# A nanobody against a plant prolyl isomerase

The target was a peptidyl-prolyl cis-trans isomerase from a flowering plant (Mesangiospermae).

Target sequence: MPSSSSRSGAGGDKVKASHILIKHQESRRKFSWKDPEGRVISNTTKEAAVSQLKSIREDIVSGKAKFQDIAATHSHCSSAKRGGDLGSFGKGQMQKPFEEATFALKVGEISDIVETESGVHIILRTA

Starting nanobody, numbered sequentially rather than by an antibody scheme: EVQLVESGGGVVQPGGSLRLSCAASGFTFSDYIMSWVRQAPGKGPEWVSSINNSGSSALYADSVKGRFTISRDNSKNTLYLQMNSLRPEDTALYYCARDDEVRQPVFLDVSSQGTLVTVSS

Co-folded model of the target and the binder:
């Protein structure tokens, strides 16, 4: 595999990922494109959001649903409009728990539930 | 190409007011949560405020709550920050940015030079 002579900040330190975000009443921003007034988010406990996302993860891992389809309909992130795609990013750019989980994944792997200040996520590493 | 152009900065006395504008082009403005971020001399970037896609709901840093009002006009692709009761600690370079839910506020996509606000005491 060819690589540049530069250190870890070069193209080898970037990942590409998609995610599904479910917000809850403890999220730092209690609104989203699908809940502009935040009425549902403000009445969703963290535990309910985690339970919902676990069910979603089981459906995806078992092959009953496709990640991109669920992201488009259920994710509270604006990336839902791109099937959950966040594009490429390097270290230092994302919230720390999100970054750490993503860099630990193999390409094609889906994370366990990841909690950030934004809400709860599952992450699919695509490159 | 994505462009964000801030304006409305200047020099003002403590207690004064300024209204910042951010003209957006090159993307569907109404698809994005928008944010204001500022960077004071000798300090790291600080998140100031965010507003949802429609402009119906907003959030503020504790340091500006009650003094600043974020708004947007999606028909004009423009974001605003009304700053009242300005204090010397509000002195900073102000940027608007498209927000996403996972990036650190200091790494929000900023594609502009910002507008300078100086509050002299």
């Amino acid at each position: 595999m060819p690589s540049s002579s530069s250190r870890s900040g070069a193209g080898g330190d970037k990942v590409k990922a998609s995610h599904i975000l479910i917000k809850h009443q403890e999220s730092r921003r209690k609104f989203s494109w699908k809940d502009p007034e935040g009425r549902v988010i403000s009445n969703t406990t963290k535990e309910a959001a985690v339970s919902q996302l676990k069910s979603i993860r089981e459906d995806i891992v078992s092959g009953k649903a496709k990640f991109q389809d669920i992201a488009a309909t259920h994710s509270h992130c604006s990336s839902a409009k791109r099937g959950g795609d966040l594009g490429s990013f390097g270290k230092g750019q994302m919230q720390k728990p999100f970054e750490e989980a993503t860099f630990a994944l193999k390409v094609g792997e889906i994370s366990d539930i990841v909690e950030t200040e934004s809400g709860v996520h599952i992450i699919l590493r695509t490159a | 190409e994505v462009q964000l152009v801030e304006s409305g900065g200047g020099v003002v006395q403590p207690g004064g007011s300024l209204r910042l504008s951010c003209a957006a082009s090159g993307f569907t403005f109404s698809d994005y949560i928008m944010s204001w971020v500022r960077q004071a001399p000798g300090k790291g970037p600080e998140w100031v405020s965010s507003i949802n896609n429609s402009g119906s709901s907003a959030l503020y840093a504790d340091s500006v709550k009650g003094r600043f009002t974020i708004s947007r006009d999606n028909s004009k692709n423009t974001l605003y920050l009304q700053m009242n009761s300005l204090r010397p600690e509000d002195t900073a370079l102000y940027y608007c940015a498209r927000d996403d839910e996972v990036r650190q506020p200091v790494f929000l996509d900023v594609s502009s030079q910002g507008t300078l606000v100086t509050v002299s005491s």

All structures and effects on binding described here were predicted by computer, and none was measured.

## The CDR3 backbone beside target Q93

The first step, Q104→P in the binder's CDR3, raised the predicted affinity and was kept. The glutamine had made a backbone hydrogen bond with target Q93 and rested against target M94. Proline, which has no amide hydrogen, lost that bond but stayed on M94. Nearby, binder F107 left target G92, while binder D99 and P105 settled against target R29 and R28, respectively, and the binder's V102 backbone gained a hydrogen bond to target Q95. Proline may have stiffened the loop in a shape that suited these neighbours.

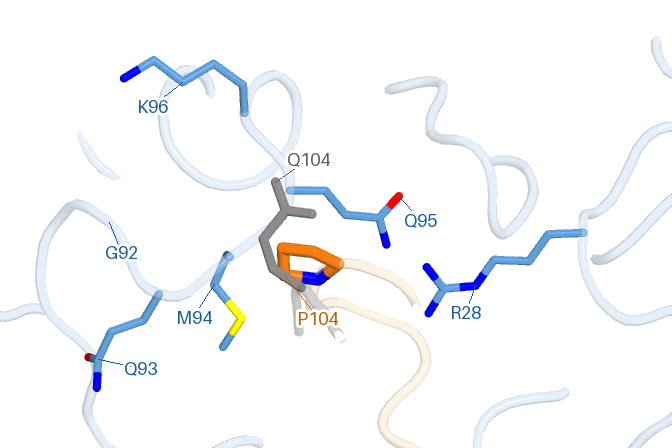
Binder Q104→P, with the old side chain in gray, the new one in orange and target residues, including Q93, M94 and Q95, in blue. In every panel, a dashed line is a polar contact in that particular model; the text goes by what most predictions agree on, which may be fewer bonds.

## The hydrophobic pocket and the surface around target F31

With N52→I + V102→I, predicted affinity was essentially unchanged, and neither swap was retained. Binder N52 had lain against target F31 and hydrogen-bonded to the backbone of target P36. Isoleucine gave up the bond and touched target F31, S32 and P36. Binder residue 102 sat in a pocket lined by target L86, M94 and F98, where isoleucine exchanged a contact with target H19 for one with H121. The swaps could have been individually neutral or could have cancelled out.

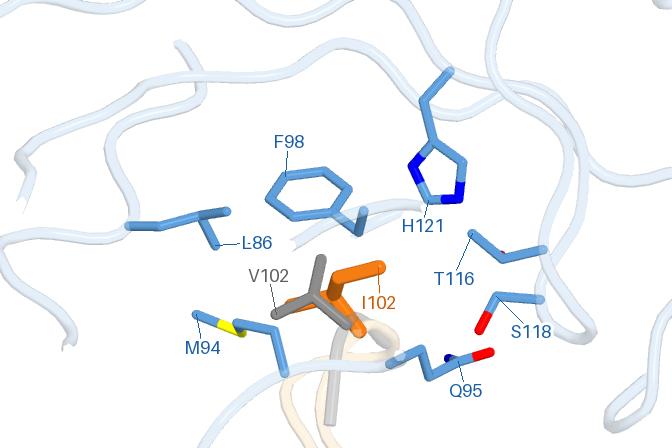
Binder V102→I among target L86, M94, F98 and H121.

The pair S57→A + V102→A was predicted to bind more tightly and became the best design so far. Binder S57 had only grazed the target, whereas alanine sat against the ring of target F31, a reasonable partner for a methyl group. Binder A102 no longer reached target H19 or L86, but kept M94, F98 and the backbone pairing with Q95. Next door, binder E101 gained a hydrogen bond to target S118. The smaller residue may have let the loop seat better, although the gain could not be assigned to either swap.

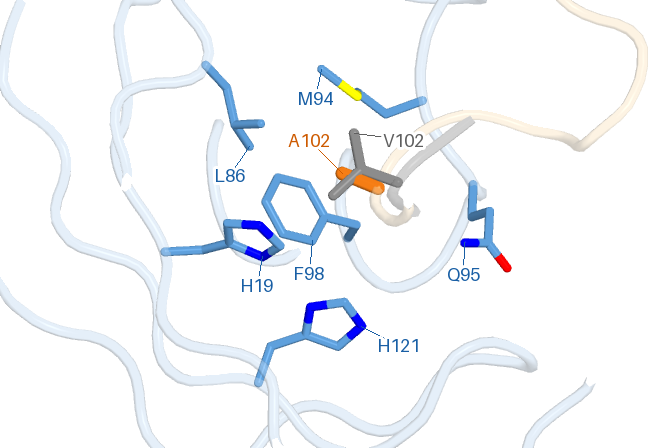
Binder V102→A with target H19, L86, M94, Q95 and F98.

Next came L59→I + A102→S + F107→S, which had far lower predicted affinity and was dropped. Binder I59 touched target R29 and F31 just as leucine had. Binder S102, however, had no lasting contact, losing both the pocket and the backbone bond to target Q95. Binder F107 had leaned on target S6 and Q93, while serine only skimmed G92 and Q93. A hydroxyl would be costly to bury in a greasy pocket, but losing the aromatic ring could also have unsettled CDR3.

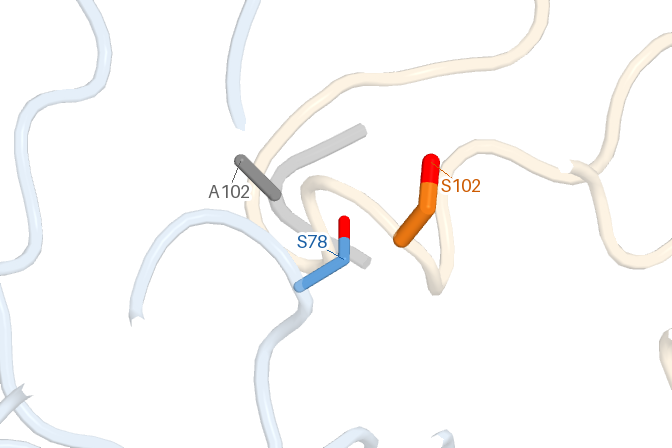
Binder A102→S with target S78, the earlier binder superimposed on the new pose.

## The rim at target R82

Y32→F + A58→V weakened predicted binding and was set aside. Binder Y32 had hydrogen-bonded to target R82, and phenylalanine, lacking the hydroxyl, merely brushed S78 and R82. Binder position 58 went from marginal contact with target F31 to nothing persistent. Elsewhere, binder D99 gained a salt bridge to target R28, and binder E101 lost its side-chain bond to target S118. The missing hydroxyl was a plausible cause, though it was never tested alone.

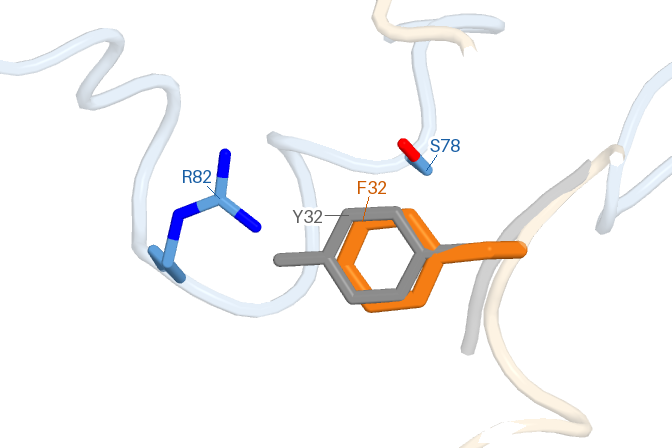
Binder Y32→F beside target S78 and R82.

## The CDR3 tip and CDR2

Predicted affinity fell steeply with D100→W + A102→Y + R103→W, so the best design so far stood. Before the change, binder D100 had lain at the edge of target R29 and L86, A102 had occupied the pocket, and R103 had rested on target M94. The variant could not be placed reliably on the target, leaving no new contacts to interpret. So much aromatic bulk probably did not fit around the pocket.

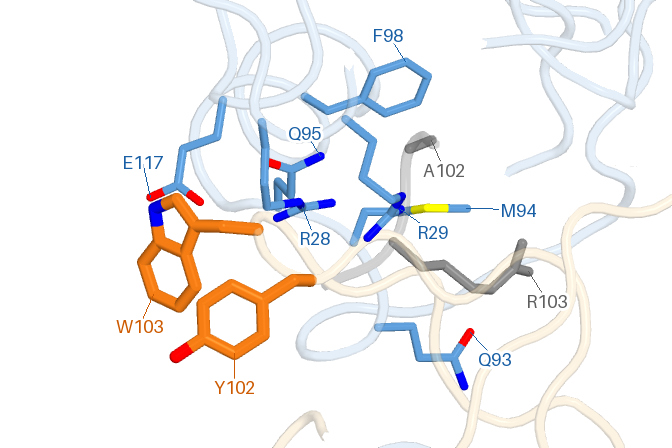
Binder A102→Y + R103→W, overlaid on the earlier pose, near target Q93, M94, Q95 and F98.

I51→V made no appreciable difference to predicted binding and was not adopted. Both side chains lay at the very fringe of target F31, so removing a methyl group left the interface much as it was.

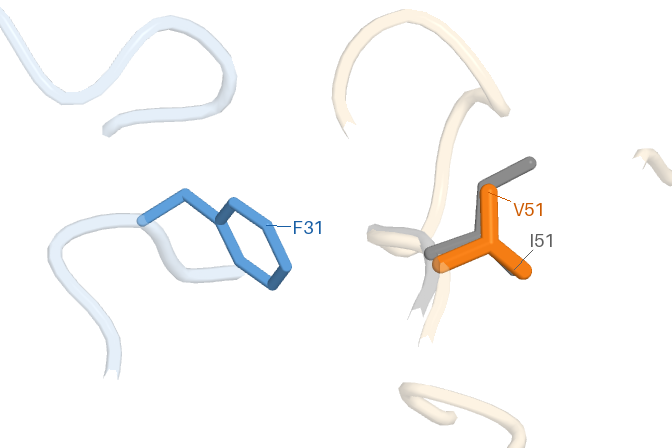
Binder I51→V next to target F31.

The combination N52→I + A102→V + F107→R was predicted to bind more weakly and was discarded. Binder I52 again touched target F31 and P36 without asparagine's hydrogen bond. Binder V102 regained target L86, but R107 found no steady partner where phenylalanine had met target S6 and Q93. Binder N53 also came away from target W33, and E101 lost its side-chain bond to target S118. The extra pocket contact apparently did not offset these scattered losses.

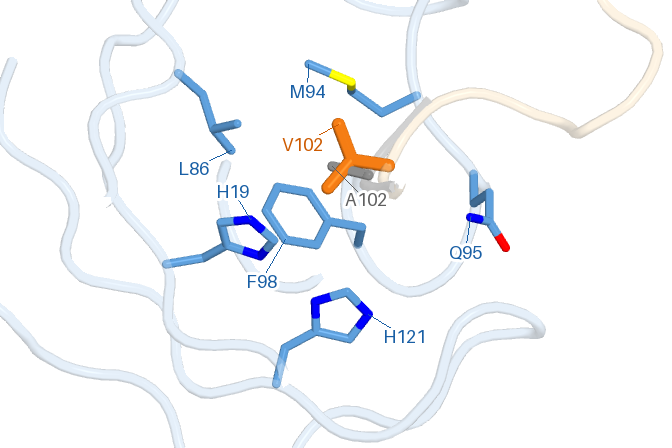
Binder A102→V surrounded by target H19, L86, M94, F98 and H121.

## The basic patch of target K23, R28 and R29

After N52→D + L59→H + E101→K, predicted affinity was much lower, and the swaps were abandoned. Binder E101 had formed salt bridges with target K23 and R29, while binder N52 and L59 had both lain on target F31. No dependable binding arrangement emerged for the variant. Lysine facing a positive patch was the obvious suspect, but the changes beside F31 may have contributed.

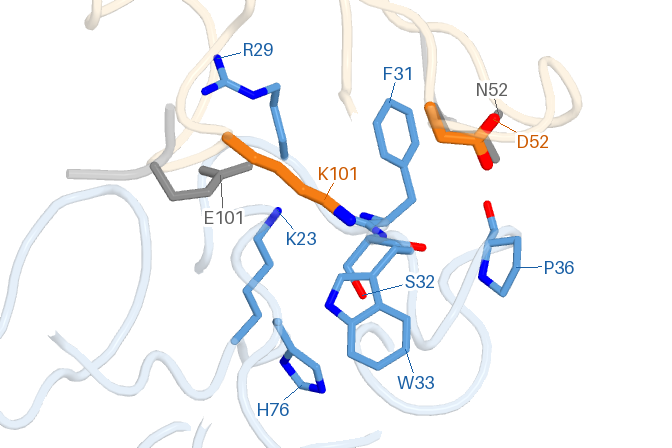
Binder E101→K + N52→D, overlaid on the earlier pose, with target K23, R29, F31 and P36.

The single swap D99→R was predicted to bind far more weakly and was rejected. The binder's aspartate had been salt-bridged to target R29, and with arginine there the position of the nanobody became uncertain. A longer, positive side chain was most likely repelled or crowded by the target's own arginines.

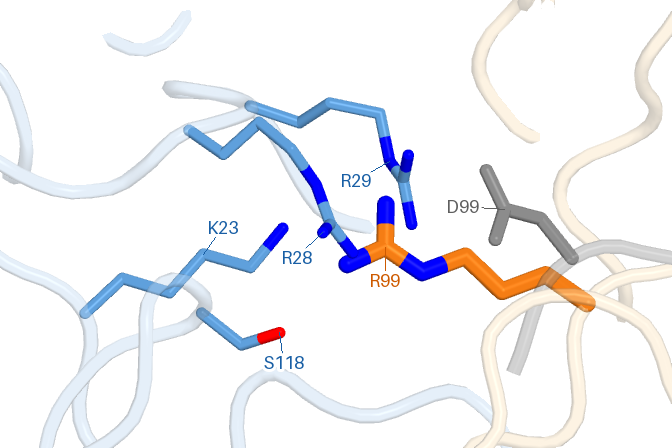
Binder D99→R, overlaid on the earlier pose, near target K23, R28 and R29.

Shortening an acid, E101→D, gave higher predicted affinity and was carried forward. Binder D101 kept the salt bridges to target K23 and R29, the contacts with L21 and C77, and its backbone bonds to Q95 and S118. It shed glutamate's packing against K23 and side-chain bond to S118, while the backbone of binder A102 gained a hydrogen bond to target Q95. The shorter side chain perhaps delivered the same charge while letting the main chain lie more comfortably.

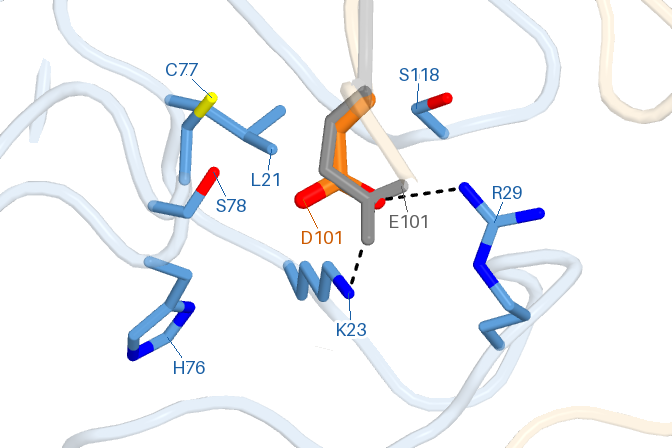
Binder E101→D among target L21, K23, R29, C77 and S118.

P105→G lowered the predicted affinity, so proline stayed. Its ring had rested on target R28, whereas glycine scarcely reached R28 or R29. Binder F107 also lost target Q93, although the backbone of binder R103 gained a bond to target Q95. Glycine offered the arginines no side chain and may also have loosened the loop.

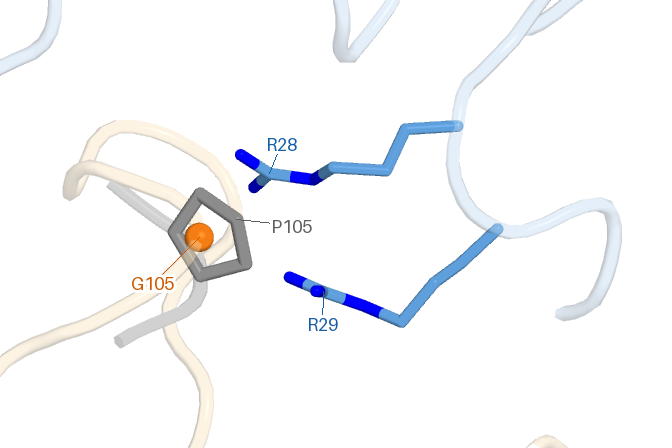
Binder P105→G beside target R28 and R29.

For I33→L + D99→P, predicted binding stayed about level, and the best design so far was unchanged. Binder L33 kept isoleucine's contact with target F31 and added R29. Binder P99 still touched R29 but lost the salt bridge and a backbone bond to target S78, and binder R98 came close to the like charge of target R82. Either the leucine compensated, or the acid at 99 was dispensable and the earlier arginine had done more than remove it.

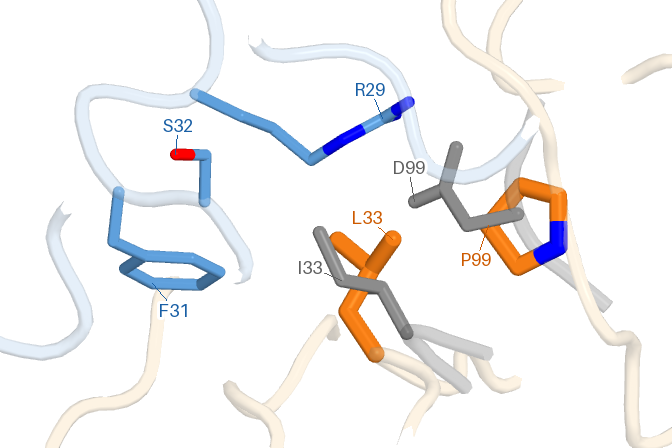
Binder I33→L + D99→P with target R29, F31 and S32.

## The pocket at target M94 and F98

With A102→L, the design was predicted to bind much more weakly, and alanine was retained. Leucine kept alanine's contacts with target L86, M94 and F98 and the bonds to Q95, and also reached H19. Binder D101 lost its contact with target C77, while binder S50 gained a hydrogen bond to target R29. These modest changes did not explain so large a drop. Since the equally large isoleucine had been tolerated in an earlier design, leucine's shape or the altered loop around it may have mattered more than volume.

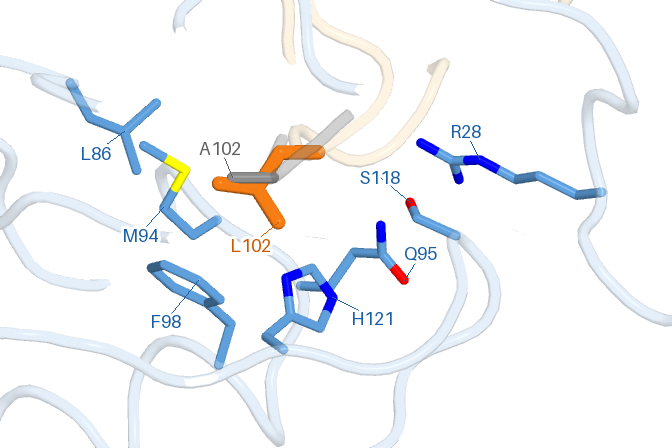
Binder A102→L among target L86, M94, Q95, F98 and H121.

## The target loop from R28 to P36

S54→T + P105→D + V106→D increased predicted affinity, and all three swaps were kept. Binder D105 preserved proline's contact with target R28 and added salt bridges to R28 and R29. Binder D99 also gained a bridge to R28, while losing its packing against R29. Binder T54 just reached target P36, where serine had made no steady contact, and position 106 remained unengaged. Charge pairing at 105 was the likeliest explanation, though this step did not isolate it.

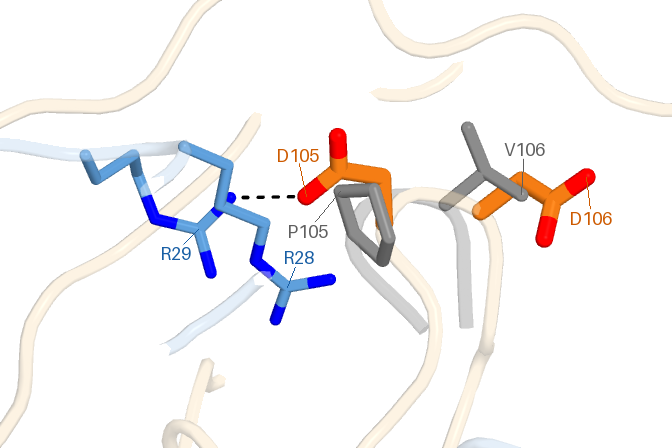
Binder P105→D + V106→D near target R28 and R29.

N52→M led to weaker predicted binding and was not kept. Methionine lay against target F31 and P36 but could not replace asparagine's hydrogen bond to the P36 backbone, and binder N53 lost target W33. Both losses may have mattered, since isoleucine at 52 had given up the bond at no net cost in a pair that preserved the W33 contact.

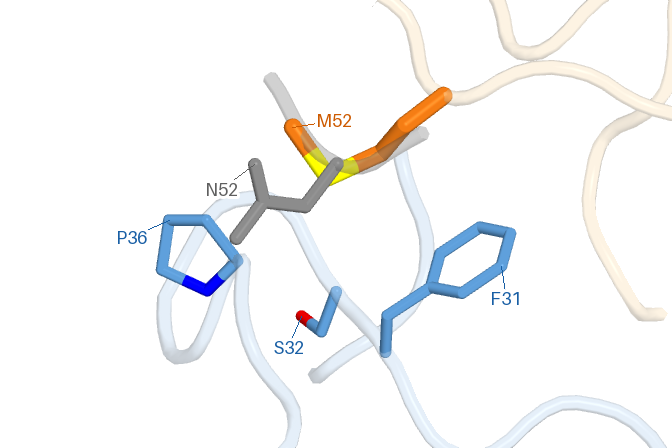
Binder N52→M beside target F31, S32 and P36.

## The whole interface

The best design overall carried S54→T + S57→A + E101→D + V102→A + Q104→P + P105→D + V106→D. It was predicted to bind far more tightly than the starting nanobody, with moderate confidence in the modelled interface.

Final sequence: EVQLVESGGGVVQPGGSLRLSCAASGFTFSDYIMSWVRQAPGKGPEWVSSINNTGSAALYADSVKGRFTISRDNSKNTLYLQMNSLRPEDTALYYCARDDDARPDDFLDVSSQGTLVTVSS

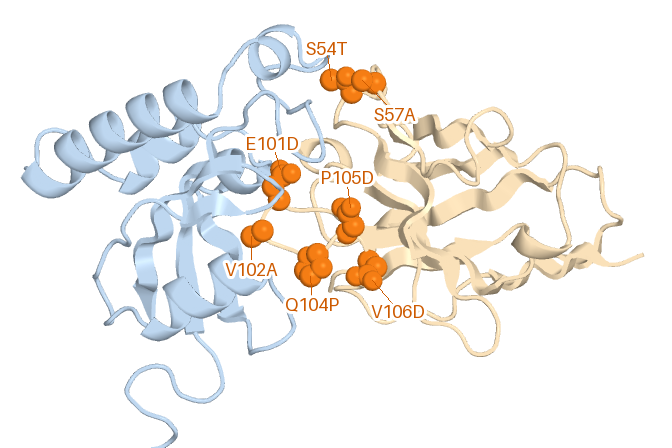
The final complex, with the target in pale blue, the binder in pale orange and side chains that differ from the start as orange spheres.

The predictions favored an acidic CDR3 facing target K23, R28 and R29, with aspartates at binder positions 99, 101 and 105. Aspartate was preferred to glutamate at 101, while the acid at 99 was replaceable in one combination. At binder 102 they favored a small nonpolar residue, touching target M94 and F98 with its backbone paired to Q95, supported by proline at 104. Around target F31, the preferred binder offered nonpolar I33, A57 and L59, with N52 hydrogen-bonded to target P36. At the edges it kept Y32 against target R82 and F107 against target Q93.

The predictions argued against arginine at binder 99, leucine at 102, glycine at 105 and methionine at 52, each tested alone. On the less direct evidence of combined swaps, they also disfavored lysine at 101, serine at 102, bulky aromatics across the CDR3 tip, and removal of the Y32 hydroxyl or the F107 ring.